The surface we are looking at belongs to a Trm112 family protein from Thermoprotei. It consists of a short helix near the amino terminus and the loops around it, with hydrophobic side chains bordered by charged ones. An 86-residue minibinder covers it with its third and fourth helices.

Here is the target: MRYYFFELLACPVCKSPDLVLVEFRVDESRANVDPAKVRCRETCYLLRRPAAQVPLETCAQCVNKDVVEGVLVCRSCGRWYPIIDGIPRMLDDKFRKVKEDVAWLTSHLDRVPEDVRKLMKWPSLSSQ

And here is the starting binder: NHFASIRDVVVAFFRAVRRAKTEEDADRAVEAFERDVLRFERLHDEEAPEQVLELMEYAKRVRKQSPHEDFKAEVFLAEEILDFLQ

In silico complex, binder last:
């Protein structure tokens, strides 16, 4: 998923747009995109800053990046959602494949900063 | 049909996804969305916003990997794009 699309996503359960992105793998692909036409409104997910504070030169690099693996964490409710094969699997609780999602995230957990891990409430992660 | 704005194309897509009851309905919703975006671009001689093109690619990827129930839930997480397109 492109960095400039993440600000358009919200938690499927609590509807909060306040998401934390942690990338595990980012691919480079040349986009035929004018970075001046990609205007984030609220949040730059590449720099983790308000969009108003981001210079256009950063957007010129951003448009060439694709987040292919990672995790999204809702700051409001602490639900987390895997990004697998470039797709945020942001499913409502009743559609969650909890055992599969936990197993997948556990294999990447060393890549998650401690301050982000503290936000992650559900699905529950084993400390082992 | 003739869409007055790209926002109306995206509204029609979310409406089609909401109404989808079968795998075939979900396939038709994505196919119609792609067709309607391309038609809009030709009629207005301009490119759709990159956020709309990314939504279309996202919808296509999810449709290939998810049964229609999961596809519906995953696509609606991006409904905030309608406020962006105002």
């Amino acid at each position: 998923m492109r960095y400039y699309f993440f600000e358009l996503l919200a938690c499927p359960v609590c509807k909060s747009p306040d998401l934390v992105l942690v990338e595990f793998r980012v691919d480079e692909s040349r986009a035929n995109v004018d970075p001046a036409k990609v205007r984030c409104r609220e949040t730059c997910y590449l720099l983790r800053r308000p969009a108003a504070q981001v210079p256009l030169e950063t957007c010129a690099q951003c448009v060439n990046k694709d987040v292919v693996e990672g995790v999204l964490v809702c700051r409001s409710c602490g639900r987390w959602y895997p990004i697998i094969d470039g797709i945020p699997r942001m499913l409502d609780d009743k559609f969650r494949k909890v055992k599969e999602d936990v197993a997948w995230l556990t294999s990447h957990l060393d890549r998650v900063p401690e301050d982000v891990r503290k936000l992650m409430k559900w699905p529950s992660l084993s400390s082992q | 049909n003739h869409f007055a704005s790209i926002r109306d194309v995206v509204v029609a897509f979310f409406r089609a996804v909401r109404r989808a009851k079968t795998e075939e309905d979900a396939d038709r919703a994505v196919e119609a969305f792609e067709r309607d975006v391309l038609r809009f671009e030709r009629l207005h001689d301009e490119e759709a916003p990159e956020q709309v093109l990314e939504l279309m690619e996202y919808a296509k990827r999810v449709r290939k990997q998810s049964p229609h129930e999961d596809f519906k839930a995953e696509v609606f997480l991006a409904e905030e794009i309608l406020d962006f397109l105002q």

Every structure and effect we discuss comes from computational prediction rather than measurement. Each candidate makes one mutation in the template, meaning the best binder so far, and is compared with it.

## Candidate 1: Leu77Arg

We begin in helix 4, where Leu77 rests against the target's Leu9 and Met90. Our model suggests that Leu77Arg severely hinders recognition of the target. No reliable bound arrangement emerges, probably because a long, charged side chain cannot fit this close, hydrophobic spot. Leucine stays.

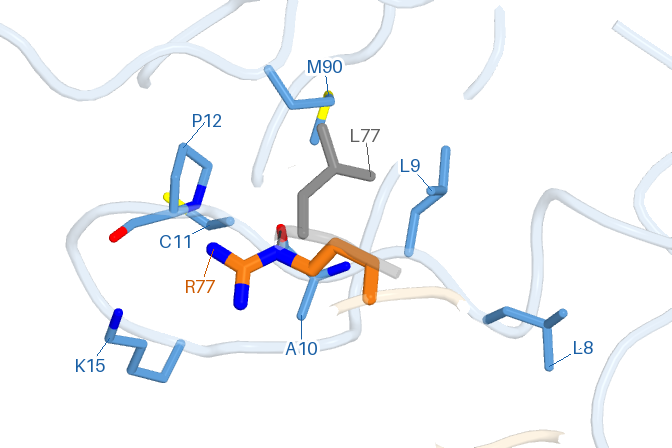
Leu77Arg near the target's Leu9, Ala10 and Met90, with the old side chain gray, the new one orange and target residues blue. Here and below, any dashes link polar atoms that lie close in one sampled model; the description keeps to bonds found in a majority of the models.

## Candidate 2: Phe84Asp

Phe84 lies against the target's Leu8 and Arg41, and its backbone hydrogen-bonds to that arginine. By the model's reckoning, Phe84Asp is a far weaker binder than the template, and its placement is uncertain. Aspartate might seem a natural partner for arginine, but it presumably cannot replace the ring's broad nonpolar surface.

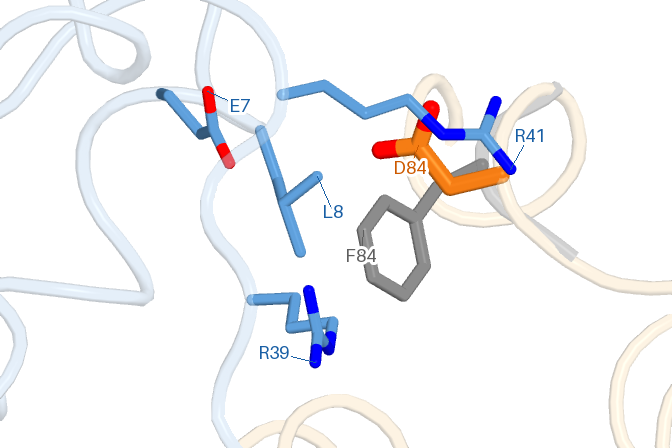
Phe84Asp, laid onto the earlier design's pose, near the target's Leu8 and Arg41.

## Candidate 3: Glu74Met

Glu74 forms a salt bridge with the target's Arg89 and touches its Leu91. All told, the Glu74Met variant is predicted to bind more strongly. Methionine gives up the bridge but keeps the leucine contact, while the binder's Gln51 gains contact with the target's Tyr4. A nonpolar side chain likely suits this partly greasy site better. Glu74Met joins the template.

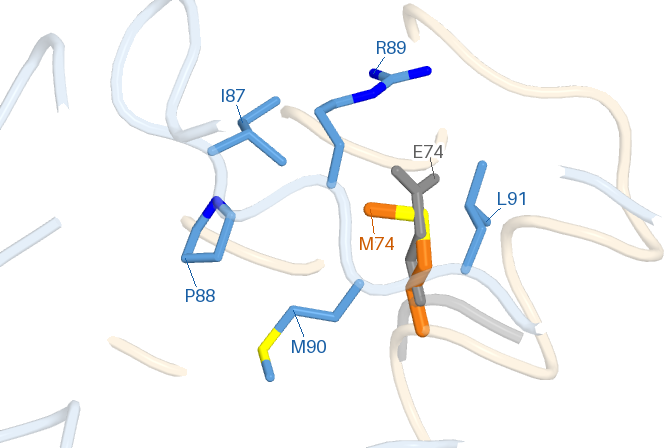
Glu74Met beside the target's Arg89, Met90 and Leu91.

## Candidate 4: Glu80Arg

Glu80 leans on the target's Leu8. When we assess Glu80Arg, the modelled binder performs like the template. Arginine keeps that contact and adds, on the target, a hydrogen bond to Glu7's backbone, contact with Pro17 and a salt bridge with Glu42. The cost of removing water from these polar groups may cancel the gain. We keep glutamate.

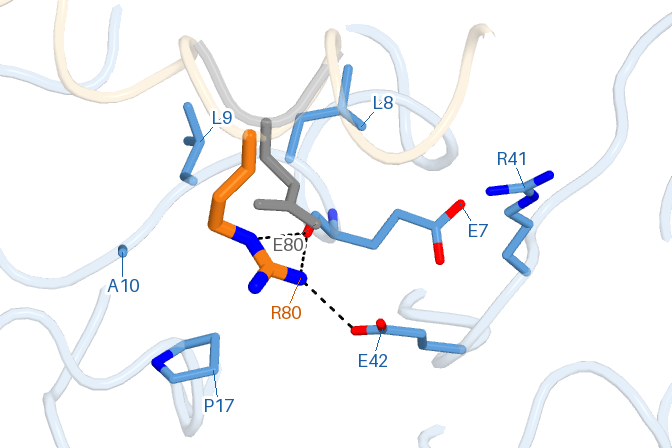
Glu80Arg with the target's Glu7, Leu8, Pro17 and Glu42.

## Candidate 5: Asp83Tyr

Asp83 hydrogen-bonds through its backbone to the target's Arg41. With Asp83Tyr, predicted affinity falls steeply, and the model cannot settle on a complex. A backbone bond alone does not explain this; perhaps the negative charge near Arg41 matters, or the ring is too bulky.

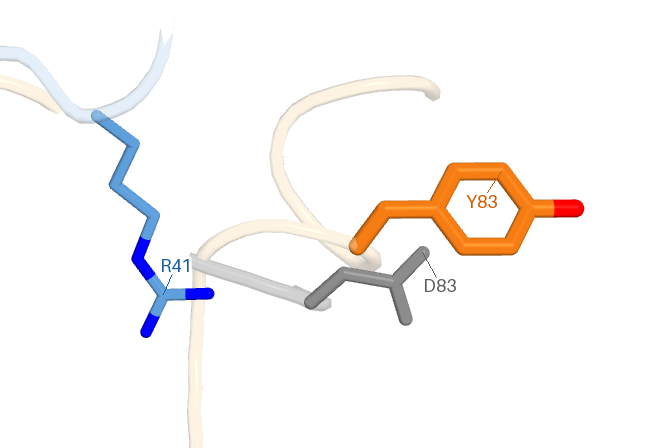
Asp83Tyr beside the target's Arg41.

## Candidate 6: Asp70Pro

In the current template, Asp70 touches the target's Leu91. What Asp70Pro produces in the prediction is much weaker binding. There is no trustworthy structure to inspect, but proline lacks a backbone amide hydrogen and restricts the chain, so it may distort this end of helix 4.

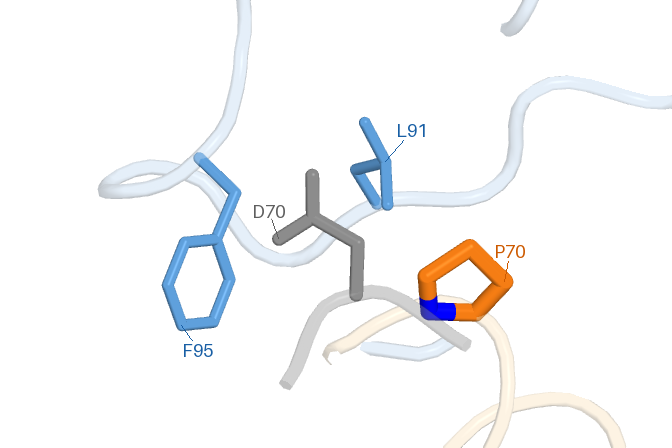
Asp70Pro, superimposed on the earlier design's pose, near the target's Leu91 and Phe95.

## Candidate 7: Asp70Glu

Now we lengthen that same aspartate, still against the target's Leu91, by one carbon. Our model suggests that Asp70Glu enhances recognition of the target. Glutamate reaches both Leu91 and the target's Phe95, and the binder's Glu69 also meets Phe95. The extra reach, with a residue comfortable in helices, plausibly accounts for the gain. We carry Asp70Glu forward.

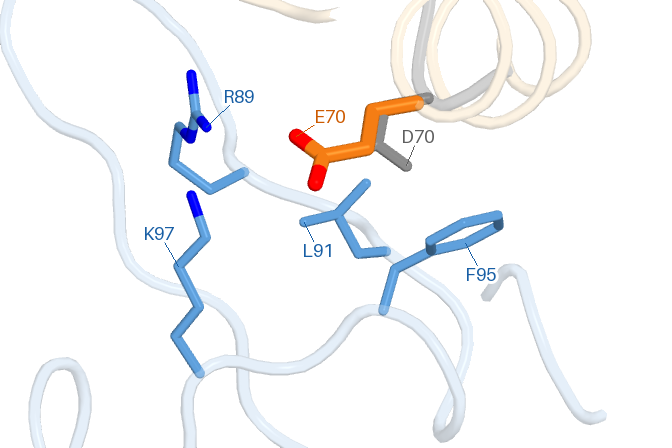
Asp70Glu with the target's Leu91, Phe95 and Lys97.

## Candidate 8: Gln51Glu

Over in helix 3, Gln51 sits against the target's Tyr4 and Leu8. By the model's reckoning, Gln51Glu is a much weaker binder than the template. Glutamate only grazes the target's Tyr4, Phe5, Lys37 and Val38, and the binder's Phe84 loses its backbone hydrogen bond. Since the shape hardly changes, negative charge is the likely cause.

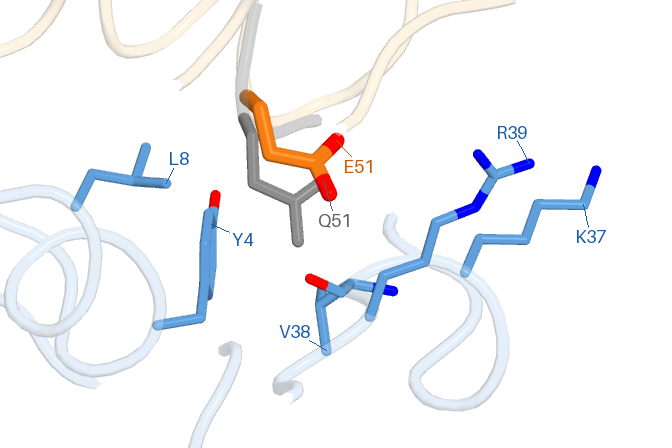
Gln51Glu among the target's Tyr4, Leu8, Lys37 and Val38.

## Candidate 9: Arg61Trp

Arg61 lies along the target's Ile87. All told, the Arg61Trp variant is expected to bind far more weakly. Tryptophan touches both Ile87 and the target's Arg89, but the binder's Glu54, Met74 and Ala78 each lose an interaction, including Glu54's hydrogen bond to the target's Arg2 backbone. The rigid ring may nudge the binder out of position.

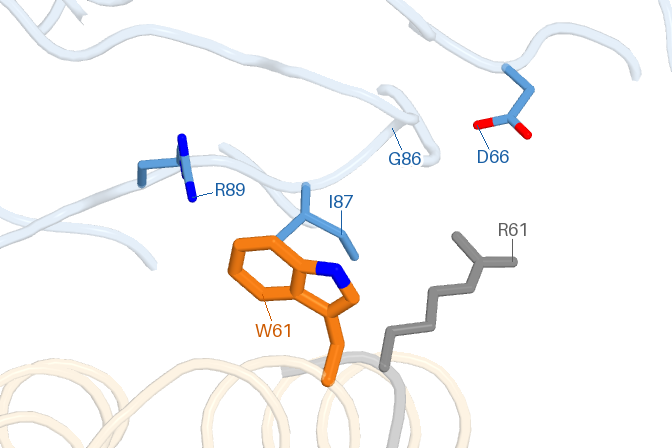
Arg61Trp near the target's Ile87 and Arg89.

## Candidate 10: Glu80Asp

We return to Glu80 and its contact with the target's Leu8. On assessment, Glu80Asp is predicted to perform like the template. The shorter side chain only brushes Leu8, suggesting that this contact contributes little. The template stands.

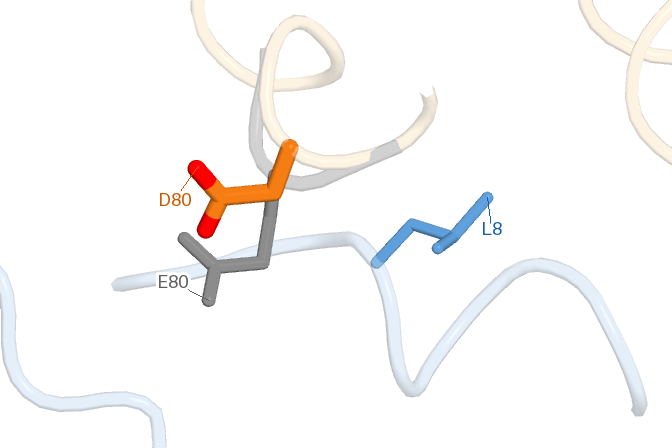
Glu80Asp beside the target's Leu8.

## Candidate 11: Leu77Ser

In the present template, Leu77 contacts the target's Pro12 and Met90. With Leu77Ser, computed affinity climbs sharply. Serine still touches Met90, and its backbone hydrogen-bonds to the backbone of the target's Ala10. The binder's Glu54 and Tyr58 gain contacts, although its Phe84 loses a backbone hydrogen bond. A small side chain probably lets the two main chains approach, which also fits the arginine result. Leu77Ser enters the template.

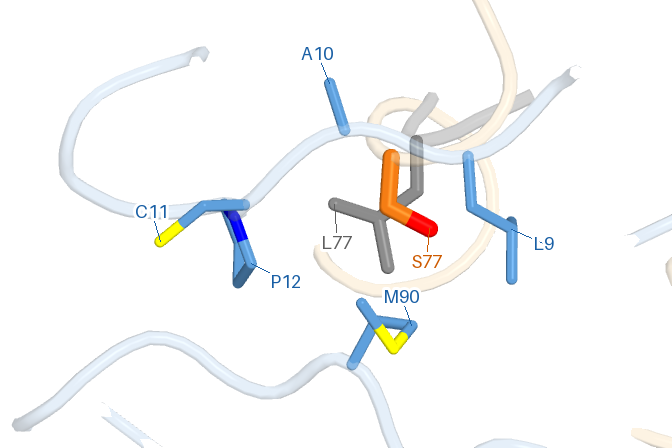
Leu77Ser with the target's Ala10, Pro12 and Met90.

## Candidate 12: Ala78Ile

Next door, Ala78 sits against the target's Phe5. What Ala78Ile produces is weaker predicted binding. Isoleucine reaches the target's Leu8 as well, but the binder's Glu80 loses that residue, and Glu54 loses its hydrogen bond to the target's Arg2. The branched side chain may wedge the surfaces apart, so alanine stays.

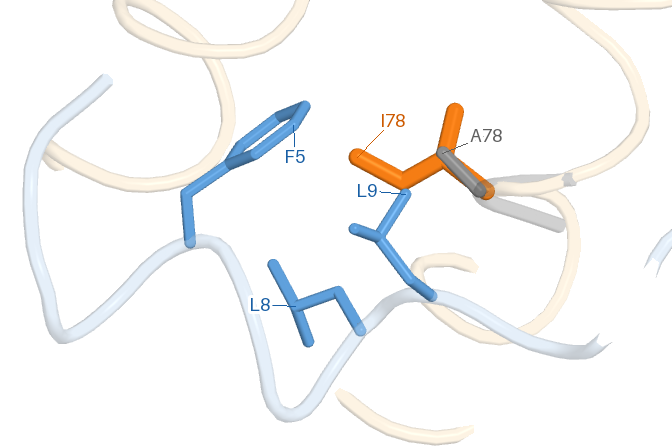
Ala78Ile near the target's Phe5, Leu8 and Leu9.

## Candidate 13: Glu80Arg

Glu80 still touches the target's Leu8, and we revisit arginine with Ser77 in the binder. Our model suggests that Glu80Arg leaves recognition essentially unaffected. The links to the target's Glu7, Pro17 and Glu42 reappear, while the backbone bond to its Arg41 passes from the binder's Asp83 to Phe84. These changes apparently balance out, and the mutation is not kept.

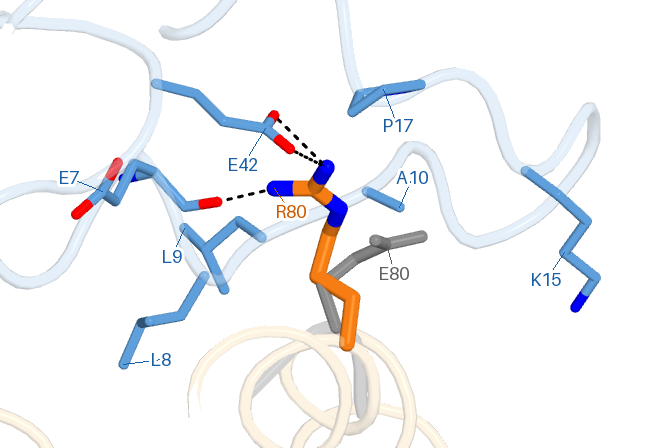
Glu80Arg among the target's Glu7, Leu8, Pro17 and Glu42.

## Candidate 14: Glu80Thr

Next, threonine replaces that glutamate beside the target's Leu8. By the model's reckoning, Glu80Thr is about as good a binder as the template. Threonine hydrogen-bonds to Leu8's backbone, but this position seems indifferent to such exchanges. Glutamate remains.

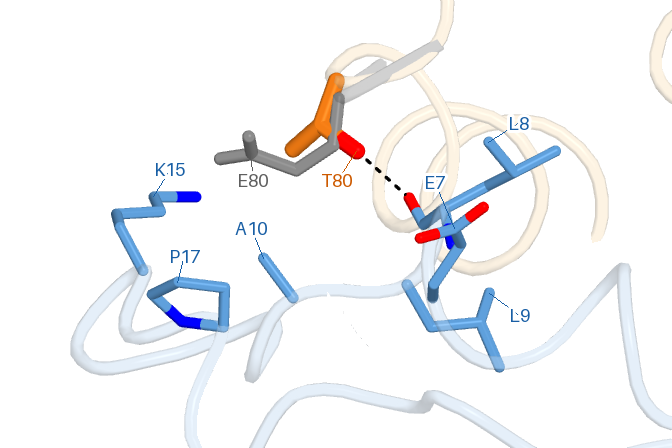
Glu80Thr near the target's Glu7, Leu8 and Leu9.

## Candidate 15: Tyr58Phe

Tyr58 contacts the target's Met1, Phe5, Ile87 and Pro88, and hydrogen-bonds to Pro88's backbone. All told, the Tyr58Phe variant is predicted to bind about the same. The ring keeps its neighbours without the hydrogen bond, so the hydroxyl looks dispensable. We stay with tyrosine.

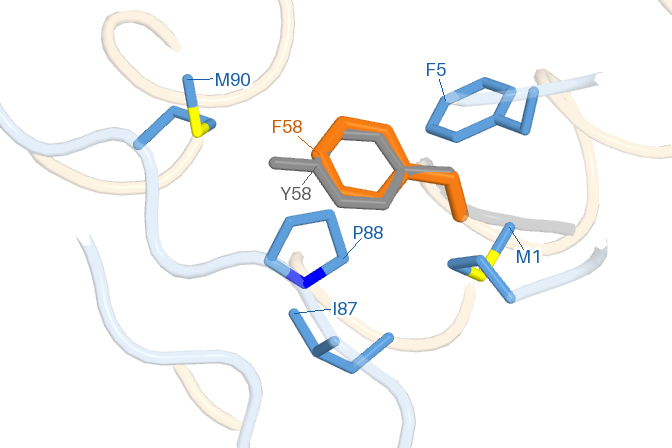
Tyr58Phe with the target's Met1, Phe5, Ile87 and Pro88.

## Candidate 16: Gln51Lys

Gln51 now rests on the target's Leu8 alone. When we assess Gln51Lys, the modelled binder matches the template, which stays unchanged. Lysine keeps Leu8, hydrogen-bonds to the target's Tyr4 backbone and forms a salt bridge with its Glu7. That nearby acid may explain why lysine is tolerated here and glutamate is not.

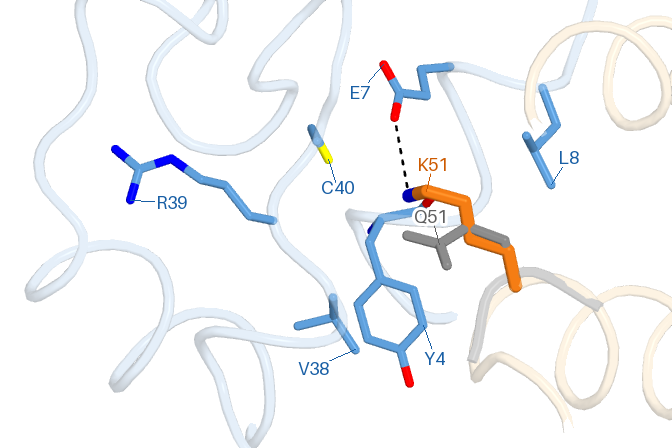
Gln51Lys beside the target's Tyr4, Glu7 and Leu8.

## Candidate 17: Arg42Lys

The binder's Arg42, in helix 2, makes no lasting contact with the target. With Arg42Lys, predicted affinity is preserved. Lysine also stays clear of the interface, presumably why the swap matters so little. We leave it out.

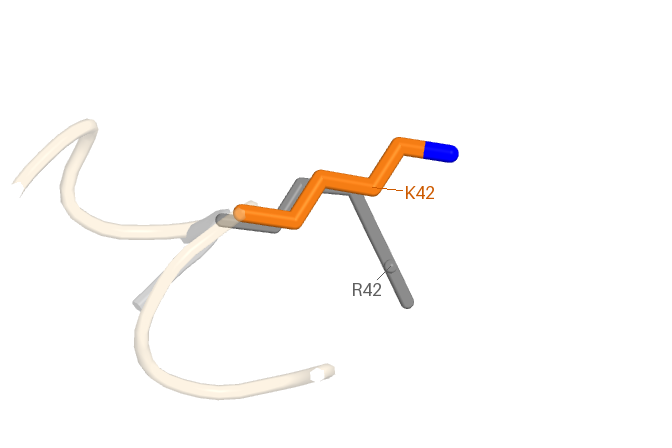
Arg42Lys, with no target residue close enough to draw.

## Candidate 18: Tyr58Leu

Here we remove Tyr58's ring from among the target's Met1, Phe5, Ile87 and Pro88. What Tyr58Leu produces in the model is essentially unaltered binding. Leucine retains only Met1, while the binder's Phe84 regains its backbone bond to the target's Arg41. The contacts do not fully explain this tolerance. The template keeps tyrosine.

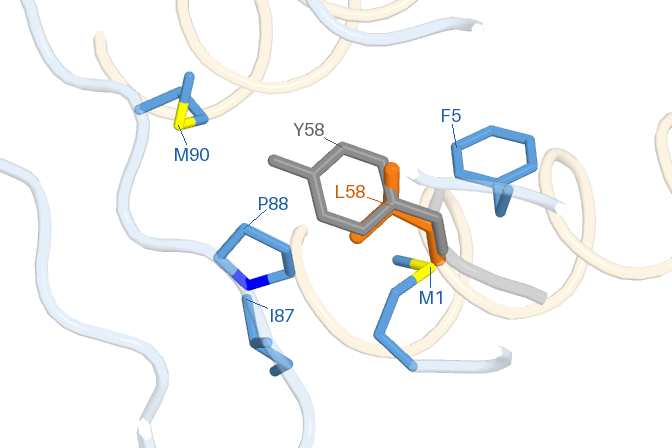
Tyr58Leu near the target's Met1, Phe5, Ile87 and Pro88.

## What the predictions favor

The best design in this series is Asp70Glu+Glu74Met+Leu77Ser. It is predicted to bind far better than the start, with a confidently modelled interface.

Its sequence is: NHFASIRDVVVAFFRAVRRAKTEEDADRAVEAFERDVLRFERLHDEEAPEQVLELMEYAKRVRKQSPHEEFKAMVFSAEEILDFLQ

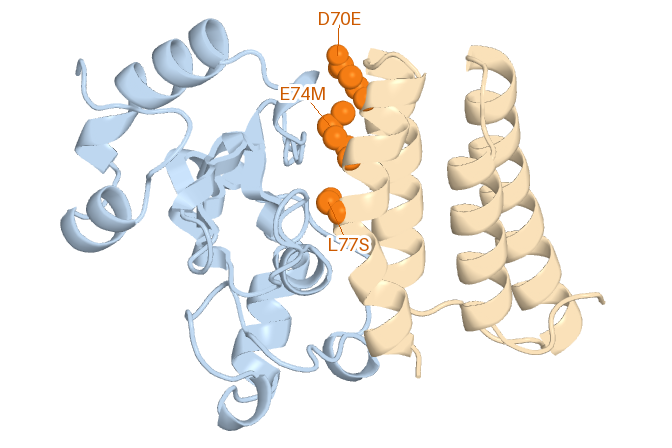
The final complex, with the target pale blue, the binder pale orange and the side chains of Asp70Glu+Glu74Met+Leu77Ser as orange spheres.

So what does this target want? The predictions favor small binder residues at the centre: serine at 77, where the backbone meets the target's Ala10, and alanine at 78, against its Phe5. Toward the target's Leu91 and Phe95, they favor nonpolar methionine at 74 and the reach of glutamate at 70. Around its Arg41, they favor keeping the binder's Asp83 and Phe84.

On helix 3, they favor glutamine or lysine at 51 and arginine over tryptophan at 61. The binder's Glu54 is never mutated, but its hydrogen bond to the target's Arg2 disappears in two poorer candidates and may be worth preserving. Position 58 accepts tyrosine, phenylalanine or leucine, and 80 accepts varied polar side chains, with no clear reward for extra contacts.

The predictions argue against bulk at 77 or 78, proline at 70, tyrosine at 83, and an acidic side chain at 51 or 84.